Designing a minibinder against a Cytophagales ABC transporter ATPase

An arginine projects from a loop near the middle of the site on this target, an ABC transporter ATPase from Cytophagales, or possibly one domain of it. The binder has 69 residues. All structures here are models, and every effect on binding is calculated rather than measured.

Target sequence: MLIPFHQLPATSRVWIYQAERKITSAEKGIISEVLTAFTQGWSVHGQPMETSFEIRHDHFIVLAANDHASGCSIDSSVRAVKEAGAAAGVDFFNRTNIAFQTTGGVTLVPMGDLKKKYAEGIWSGTTPVFDNLVDTKGKLDEAWVAPAGDTWLKRYIPAESVLP

Starting binder: QPPLSLAEADAYMYAYKQFAQHGEEEEGKQLARRAIQAILAADEEAGDDGELSDEDREELRRRLDYLEQ

The predicted pose of the binder on its target:
């Protein structure tokens, strides 16, 4: 049963899928149609769930469910996102790009380029970075974005550049 | 400054955890395992010029053990 995202409790499970590029308005429409149909009928072992989704920052599908059942929800969420991605022509399964929140929106940096892009000033220790490992709505609301210097990315930052 | 190879290992662990959340844990383990093995092999080849501390090597070996479960 699809409900408004904000009505889900903080303990609701979330899954974040990051696009390989910015999603256009037309692509968002296609993705939303697929995900609306999925979330309306989403169940585990024949048990309906309170569910929702959002497309955030033109780069992320966020699926959510207030789920009582076991881990079967992972498989169904992946199939839904594969279907939505195929319909829109967008890949949501590249897990090796790091997403930074910048003044132009979201900047994606392949993890092999993190050192180079730091030297070029594309990101710094104060640049917000998305932690797509948040797995509850409460963590999504509180911890999805943090300054890069407060995350595992701190190892890329020379010691002198972290001083006030 | 921490060695870049340790930072790269952190990046591969982050990628592995995303694969795991998406039901593709074995693929993510293989990716991270190969990367950490290459880091340790390059450090061994470098000998005295290697940048990893004993603590860093021990941490990377613990990650390999975890990834091989």
């Amino acid at each position: 049963m699809l409900i408004p995202f904000h009505q889900l409790p903080a303990t609701s499970r979330v899954w974040i899928y990051q696009a390989e590029r910015k999603i256009t308005s037309a692509e968002k429409g296609i993705i939303s149609e697929v995900l609306t149909a999925f979330t309306q009928g989403w169940s585990v072992h024949g048990q309906p769930m309170e569910t929702s989704f959002e497309i955030r920052h033109d780069h992320f599908i966020v699926l959510a469910a207030n789920d009582h059942a076991s881990g079967c929800s992972i498989d169904s969420s992946v199939r839904a996102v594969k279907e939505a991605g195929a319909a829109a022509g967008v890949d949501f399964f590249n897990r090796t790009n790091i997403a930074f929140q910048t003044t132009g929106g979201v900047t994606l940096v392949p993890m092999g380029d993190l050192k180079k892009k730091y030297a070029e000033g594309i990101w710094s220790g104060t640049t917000p970075v998305f932690d797509n490992l948040v797995d509850t709505k409460g963590k999504l609301d509180e911890a999805w974005v943090a300054p890069a210097g407060d995350t595992w990315l701190k190892r890329y930052i020379p010691a002198e550049s972290v001083l006030p | 400054q921490p060695p870049l190879s340790l930072a790269e290992a952190d990046a591969y662990m982050y990628a592995y955890k995303q694969f795991a959340q998406h039901g593709e844990e074995e693929e993510g383990k293989q990716l991270a395992r190969r990367a950490i093995q290459a880091i340790l092999a390059a450090d061994e080849e470098a000998g005295d010029d290697g940048e990893l501390s004993d603590e860093d090597r021990e941490e990377l070996r613990r990650r390999l053990d975890y990834l091989e479960q």

The binder lays its first helix across the site. The early turns meet the target's Arg155 and Tyr156, the middle covers Met111 and Trp152, and the far end reaches Leu133 and that loop arginine, Arg95. Each variant is compared with the parent, the best design at that point. Replaced residues are always the binder's, and the partners they contact are the target's.

1. Isoleucine in place of Glu8, with leucine in place of Tyr14, is predicted to weaken binding greatly. No reliable docked arrangement emerges. Glu8 only grazes Tyr156, but Tyr14 nestles against the target's Ile98, Leu133 and Trp152 and hydrogen-bonds to the backbone of Phe130 and Asn132. Leucine has neither that reach nor a hydroxyl, making it the likelier cause.

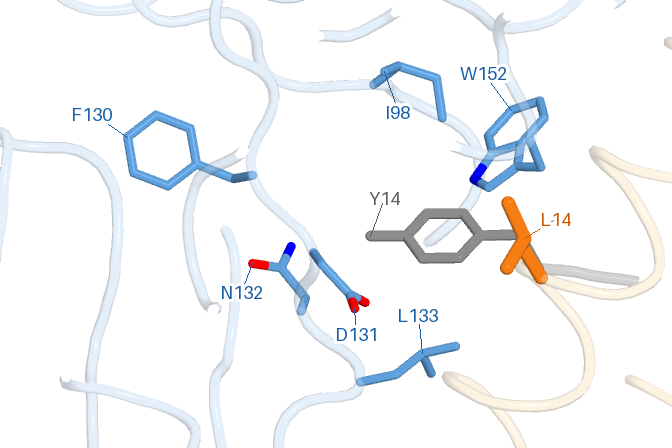
Leucine in place of Tyr14, overlaid on the parent's pose near Ile98, Leu133 and Trp152, with the old side chain gray, the new one orange and target residues blue. These views use one predicted model apiece and draw its polar contacts as dashes; the description keeps to bonds found in a majority of the models.

2. With arginine in place of Glu8 and isoleucine in place of Leu31, predicted affinity decreases sharply. The binder's position becomes uncertain. Both original residues are peripheral, with Leu31, on the second helix, just brushing Thr96, so the contacts explain little. The charge reversal may be unwelcome near the target's Lys115 and Arg155.

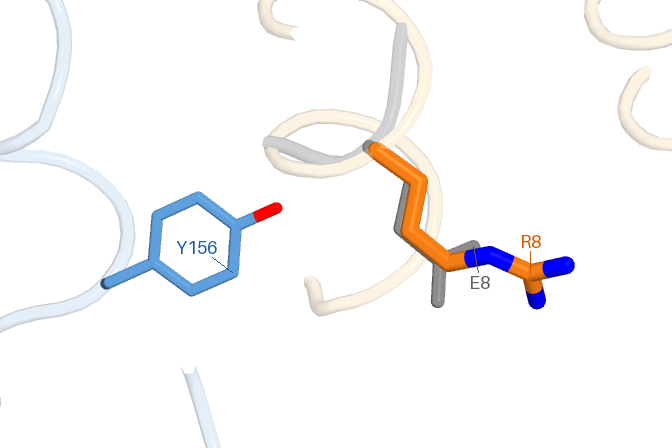
Arginine in place of Glu8, overlaid on the parent's pose beside the target's Tyr156.

3. Tryptophan in place of both Pro2 and Gln21 comes out far behind in the prediction. The new rings do find partners, Arg155 for the binder's Trp2, and Trp15 and Asp135 for its Trp21. However, Gln21's hydrogen bond to the Leu133 backbone disappears, as does Gln18's to the Arg95 backbone. The added bulk may disturb the helix's polar fit.

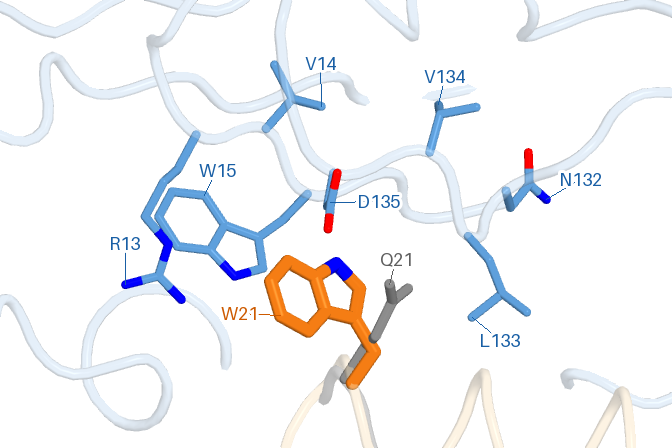
Tryptophan in place of Gln21, with the target's Trp15, Leu133 and Asp135.

4. For threonine in place of Gln21 and aspartate in place of His22, the predicted effect is strongly negative. The model cannot place this binder with confidence. In the parent, His22 rests against the target's Tyr17 and Arg95 and hydrogen-bonds to Arg95 and the Ile16 backbone. Aspartate could complement arginine but offers no ring, and threonine is probably too short to stand in for Gln21.

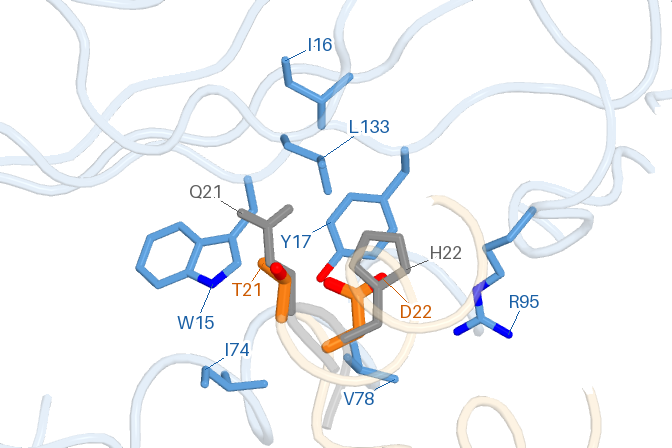
Aspartate in place of His22 and threonine in place of Gln21, overlaid on the parent's pose near Ile16, Tyr17, Arg95 and Leu133.

5. Glycine in place of Ala15 and serine in place of Gln21 make the modelled interaction much weaker. Again there is no dependable pose. Glycine removes the methyl group that meets Met111 and tends to loosen a helix, while serine shortens the side chain lying along Leu133. Either could account for the loss.

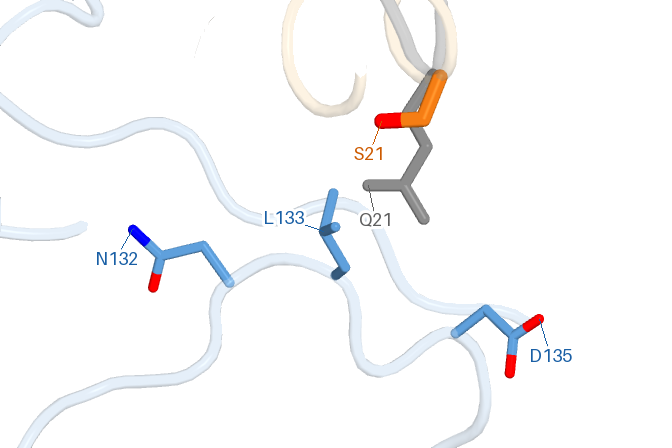
Serine in place of Gln21, near the target's Asn132, Leu133 and Asp135.

6. The variant with aspartate in place of Leu6 and phenylalanine in place of Ala11 falls far behind in the prediction. Its docking is unresolved. Ala11 sits close against Met111 and Trp152, where a benzyl group may not fit. Leu6 leans on Arg155, and aspartate, despite its complementary charge, gives up that nonpolar surface.

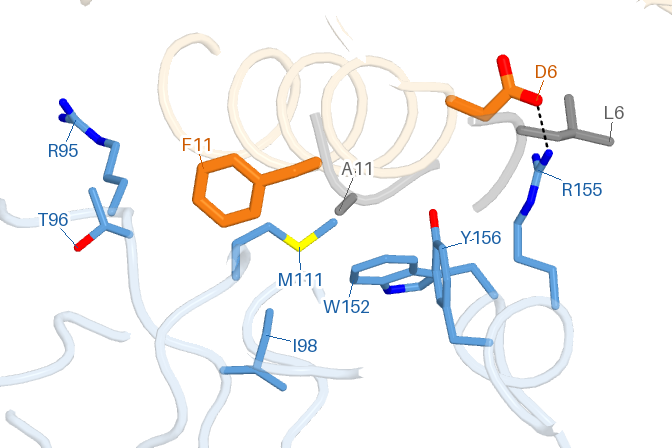
Phenylalanine in place of Ala11 and aspartate in place of Leu6, with the target's Met111, Trp152 and Arg155.

7. Valine in place of Ala11, together with tyrosine in place of Gln21, greatly decreases predicted affinity. Locally both look productive: Val11 adds contact with Tyr156, and Tyr21 hydrogen-bonds to the target backbone at Val14, Ile16, Asn132 and Val134. But the binder's Tyr14 loses its backbone bonds to Phe130 and Asn132, and Ala7 leaves Arg155. I infer that the larger residues shift the helix in its seat.

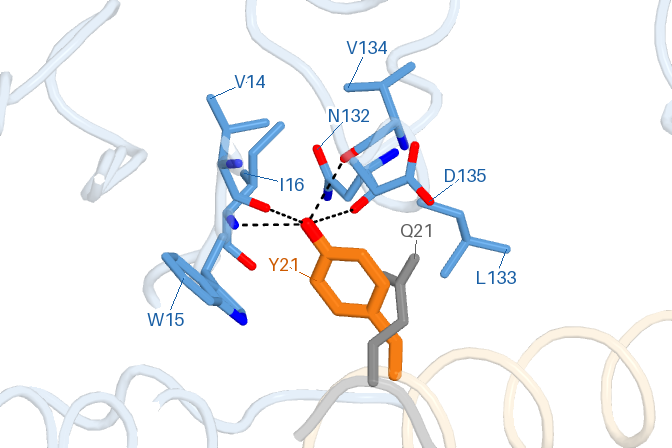
Tyrosine in place of Gln21, among the target's Val14, Trp15, Ile16, Asn132 and Val134.

8. With leucine in place of Asp10 and valine in place of Ala15, the modelled interaction gets far weaker. Leu10 still touches Arg155 but cannot form aspartate's salt bridge. Val15 meets Thr96 instead of Met111, and the binder's His22 no longer rests against Arg95. The missing ion pair is a plausible cause, though valine also suits a helix less well than alanine.

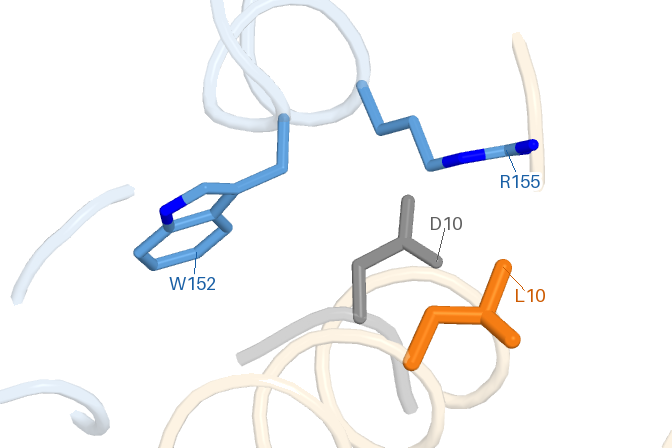
Leucine in place of Asp10, beside the target's Trp152 and Arg155.

9. Lysine in place of Leu6 and methionine in place of Phe19 are predicted to weaken binding severely. No trustworthy complex results. Both original side chains lie against arginines, Leu6 against Arg155 and Phe19 against Arg95. Methionine keeps a nonpolar surface, whereas lysine brings a positive charge toward another, which may be repulsive.

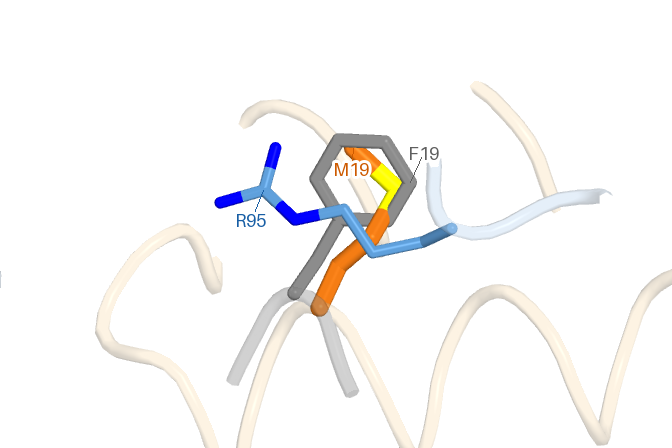
Methionine in place of Phe19, overlaid on the parent's pose beside the target's Arg95.

10. Serine in place of Leu4, paired with glutamine in place of Ala11, has a large negative predicted effect. The binding mode is left in doubt. Leu4 normally covers the target's Lys115 and Tyr156, which serine can hardly do. Glutamine asks the nonpolar spot at Met111 and Trp152 to accept a longer, polar side chain.

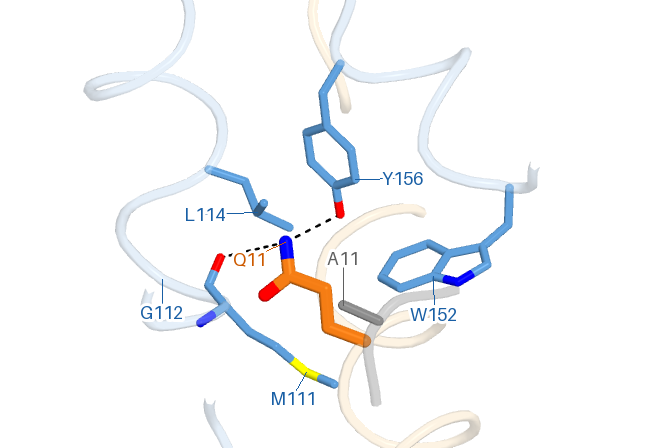
Glutamine in place of Ala11, near the target's Met111, Trp152 and Tyr156.

11. Given asparagine in place of Ala7 and glutamate in place of Gln18, predicted affinity drops steeply. The model settles on no convincing placement. Ala7 tucks against Arg155 and Tyr156, while Gln18 lies between Arg95 and Leu133 and hydrogen-bonds to the Arg95 backbone. If that bond needs the amide as donor, glutamate cannot supply it; asparagine is also a poorer helix former than alanine.

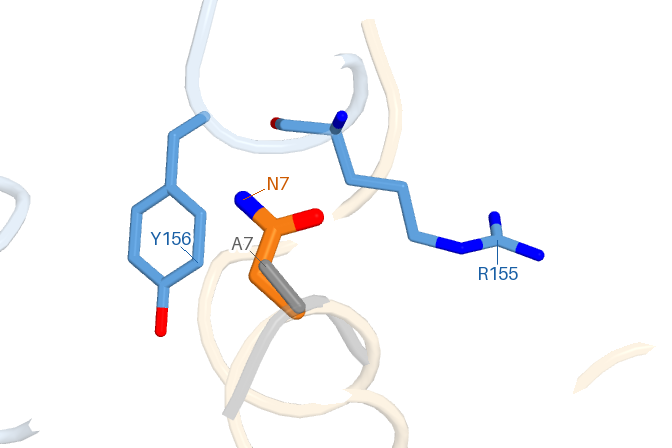
Asparagine in place of Ala7, overlaid on the parent's pose beside the target's Arg155 and Tyr156.

12. Alanine in place of Pro2 and methionine in place of Phe19 are predicted to strengthen binding. Ala2, in the opening loop, settles against Arg155, which proline only skimmed, and Met19 keeps the contact with Arg95. Their shares cannot be separated, but methionine is evidently tolerated, which points toward Lys6 as the trouble in variant 9. This design becomes the parent.

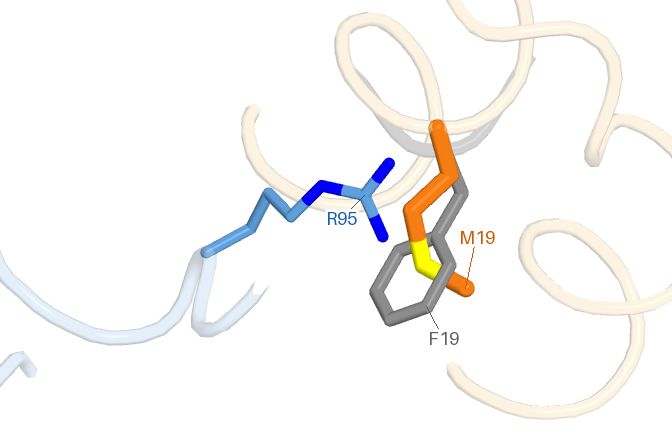
Methionine in place of Phe19, beside the target's Arg95.

13. With leucine in place of Ala15 and tyrosine in place of Met19, predicted affinity increases. Ala15 touches only Arg95 in this parent, whereas leucine spans Arg95, Thr96 and Met111, probably filling spare room without valine's helix penalty. Tyr19 returns an aromatic ring to Arg95. The gain comes despite losing bonds from the binder's Tyr14 to Phe130, Gln21 to Trp15 and Glu24 to Lys82. Both replacements pass into the new parent.

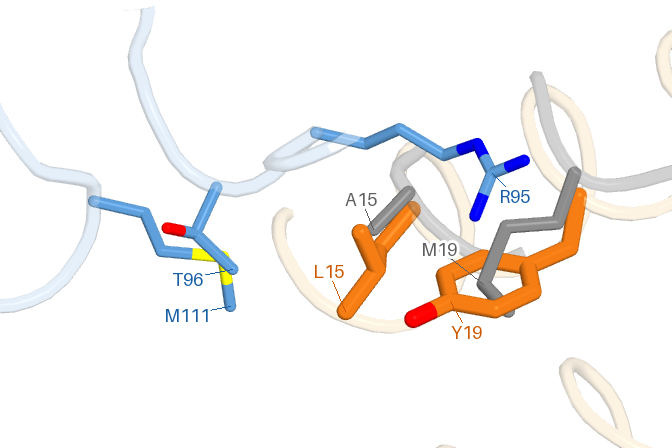
Leucine in place of Ala15 and tyrosine in place of Met19, with the target's Arg95, Thr96 and Met111.

14. Glutamate in place of Ala7 and aspartate in place of Glu8 leave predicted binding essentially unchanged. Glu7 adds a salt bridge to Lys115, Asp8 hydrogen-bonds to Tyr156, and the binder's Glu59 pairs with Arg155. Meanwhile Ala2 leaves Arg155, and Leu4 leaves Lys115 and Tyr156. Polar gains seem to offset nonpolar losses, and the parent is retained.

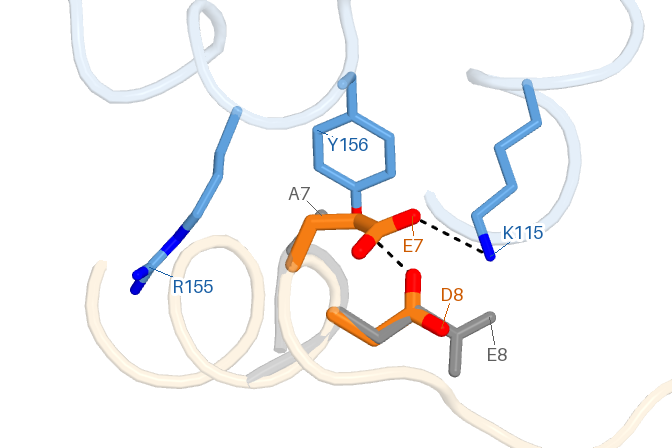
Glutamate in place of Ala7 and aspartate in place of Glu8, with the target's Lys115, Arg155 and Tyr156.

15. Lysine in place of Leu15, with arginine in place of Lys17, makes the modelled interaction much weaker. Arg17 preserves the contact with Leu133, but Lys15 makes only glancing contact with Arg95, Thr96 and Met111, and Gln18 loses its hold on Arg95. The likely problem is a positive charge beside that arginine, in space leucine filled.

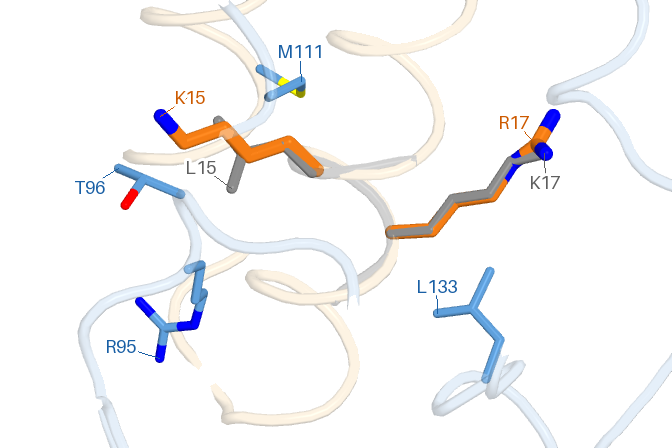
Lysine in place of Leu15 and arginine in place of Lys17, with the target's Arg95, Thr96, Met111 and Leu133.

16. For arginine in place of Gln1 and phenylalanine in place of Glu8, the predicted effect is negative and large. Arg1 stays at the fringe, near Pro158 and Ala159, and Phe8 makes fuller contact with Tyr156 than glutamate did. These contacts do not explain the drop, though both replacements make the binder more positive near a basic patch.

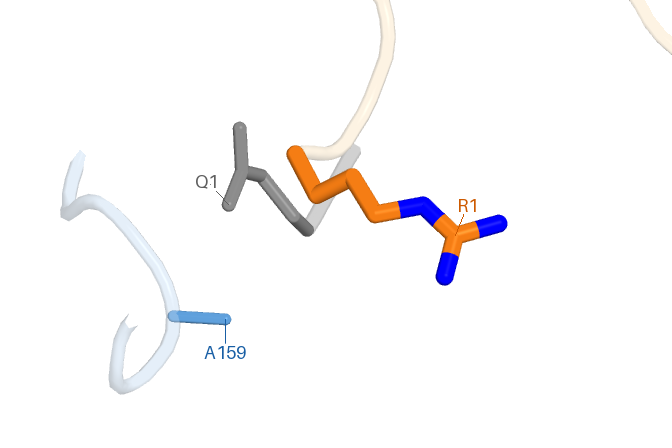
Arginine in place of Gln1, near the target's Ala159.

17. Valine in place of Lys17 and tryptophan in place of His22 come out far behind in the prediction. The complex is no longer modelled reliably. Valine lacks the long chain that lysine lays along Leu133, and tryptophan may be too large to reproduce histidine's bonds to Ile16 and Arg95.

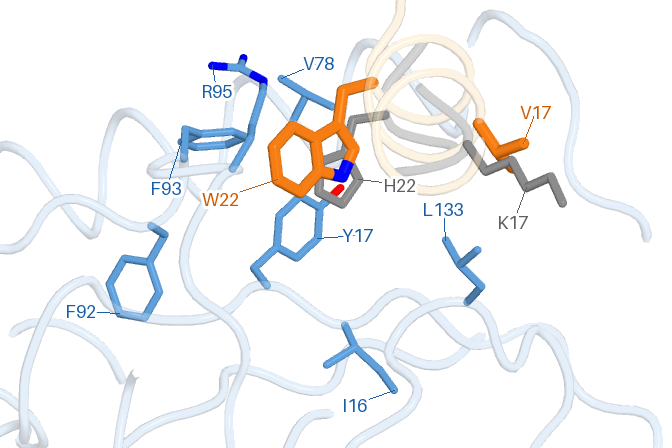
Tryptophan in place of His22 and valine in place of Lys17, with the target's Ile16, Tyr17, Arg95 and Leu133.

18. Phenylalanine in place of Glu8, now with glutamine in place of Arg63, is predicted to weaken binding. The loss is smaller than in variant 16. Phe8 again meets Tyr156, and Gln63, on the third helix, removes a positive charge near Arg155 without making a stable contact. The shared Phe8 is suspect, but the difference could reflect either relief from Gln63 or harm from Arg1.

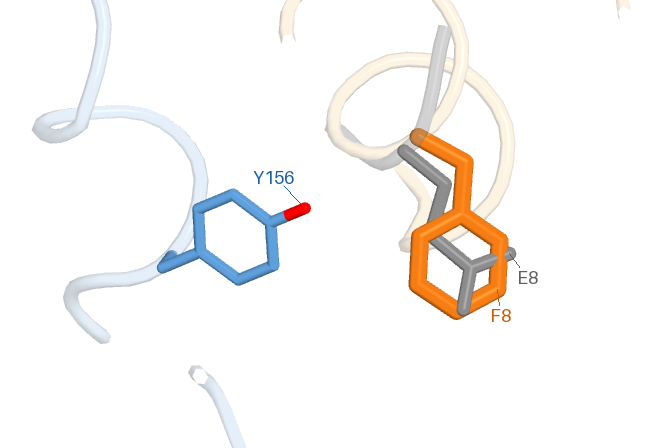
Phenylalanine in place of Glu8, beside the target's Tyr156.

19. With tyrosine in place of Gln18 and tryptophan in place of Glu24, predicted affinity decreases greatly. Tyr18 hydrogen-bonds to the backbone of Ile16 instead of Arg95. Trp24, in the loop after the first helix, meets Val78, Phe93 and Arg95 but forfeits the salt bridge. At the other end, Ala2 and Leu4 lose their contacts despite new polar bonds to Lys115, suggesting that the whole helix shifts.

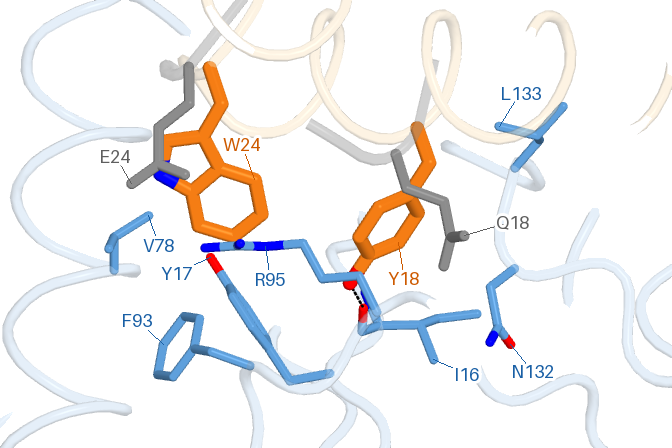
Tyrosine in place of Gln18 and tryptophan in place of Glu24, with the target's Ile16, Val78, Phe93 and Arg95.

The best design is variant 13, which differs from the start by Ala2, Leu15 and Tyr19. Its interface is modelled with confidence, and its predicted binding is far stronger than the starting binder's.

Final binder: QAPLSLAEADAYMYLYKQYAQHGEEEEGKQLARRAIQAILAADEEAGDDGELSDEDREELRRRLDYLEQ

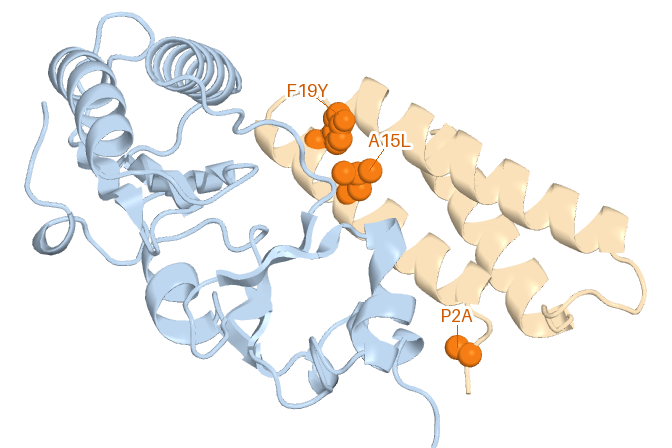
The final complex, with the target pale blue, the binder pale orange and the changed side chains as orange spheres.

Because replacements came in pairs, individual preferences remain inferences. The predictions favor a helix with a snug nonpolar middle: a small residue at binder position 11 against Met111 and Trp152, tyrosine at 14 reaching Ile98 and the Asn132 backbone, and leucine at 15 spanning Arg95, Thr96 and Met111.

They also favor giving each target arginine both nonpolar cover and an acidic partner. The binder's Ala2, Leu6, Ala7 and Asp10 serve Arg155, with Leu4 on nearby Tyr156, while Leu15, Tyr19 and Glu24 serve Arg95. Gln18, Gln21 and His22 supply hydrogen bonds to the target backbone and are best kept.

Acidic residues at binder positions 7 and 8 are tolerated together. The predictions discourage new positive charge near either arginine, bulk at 11, and large aromatics at 18, 21 or 22, where added contacts can come at the expense of existing ones.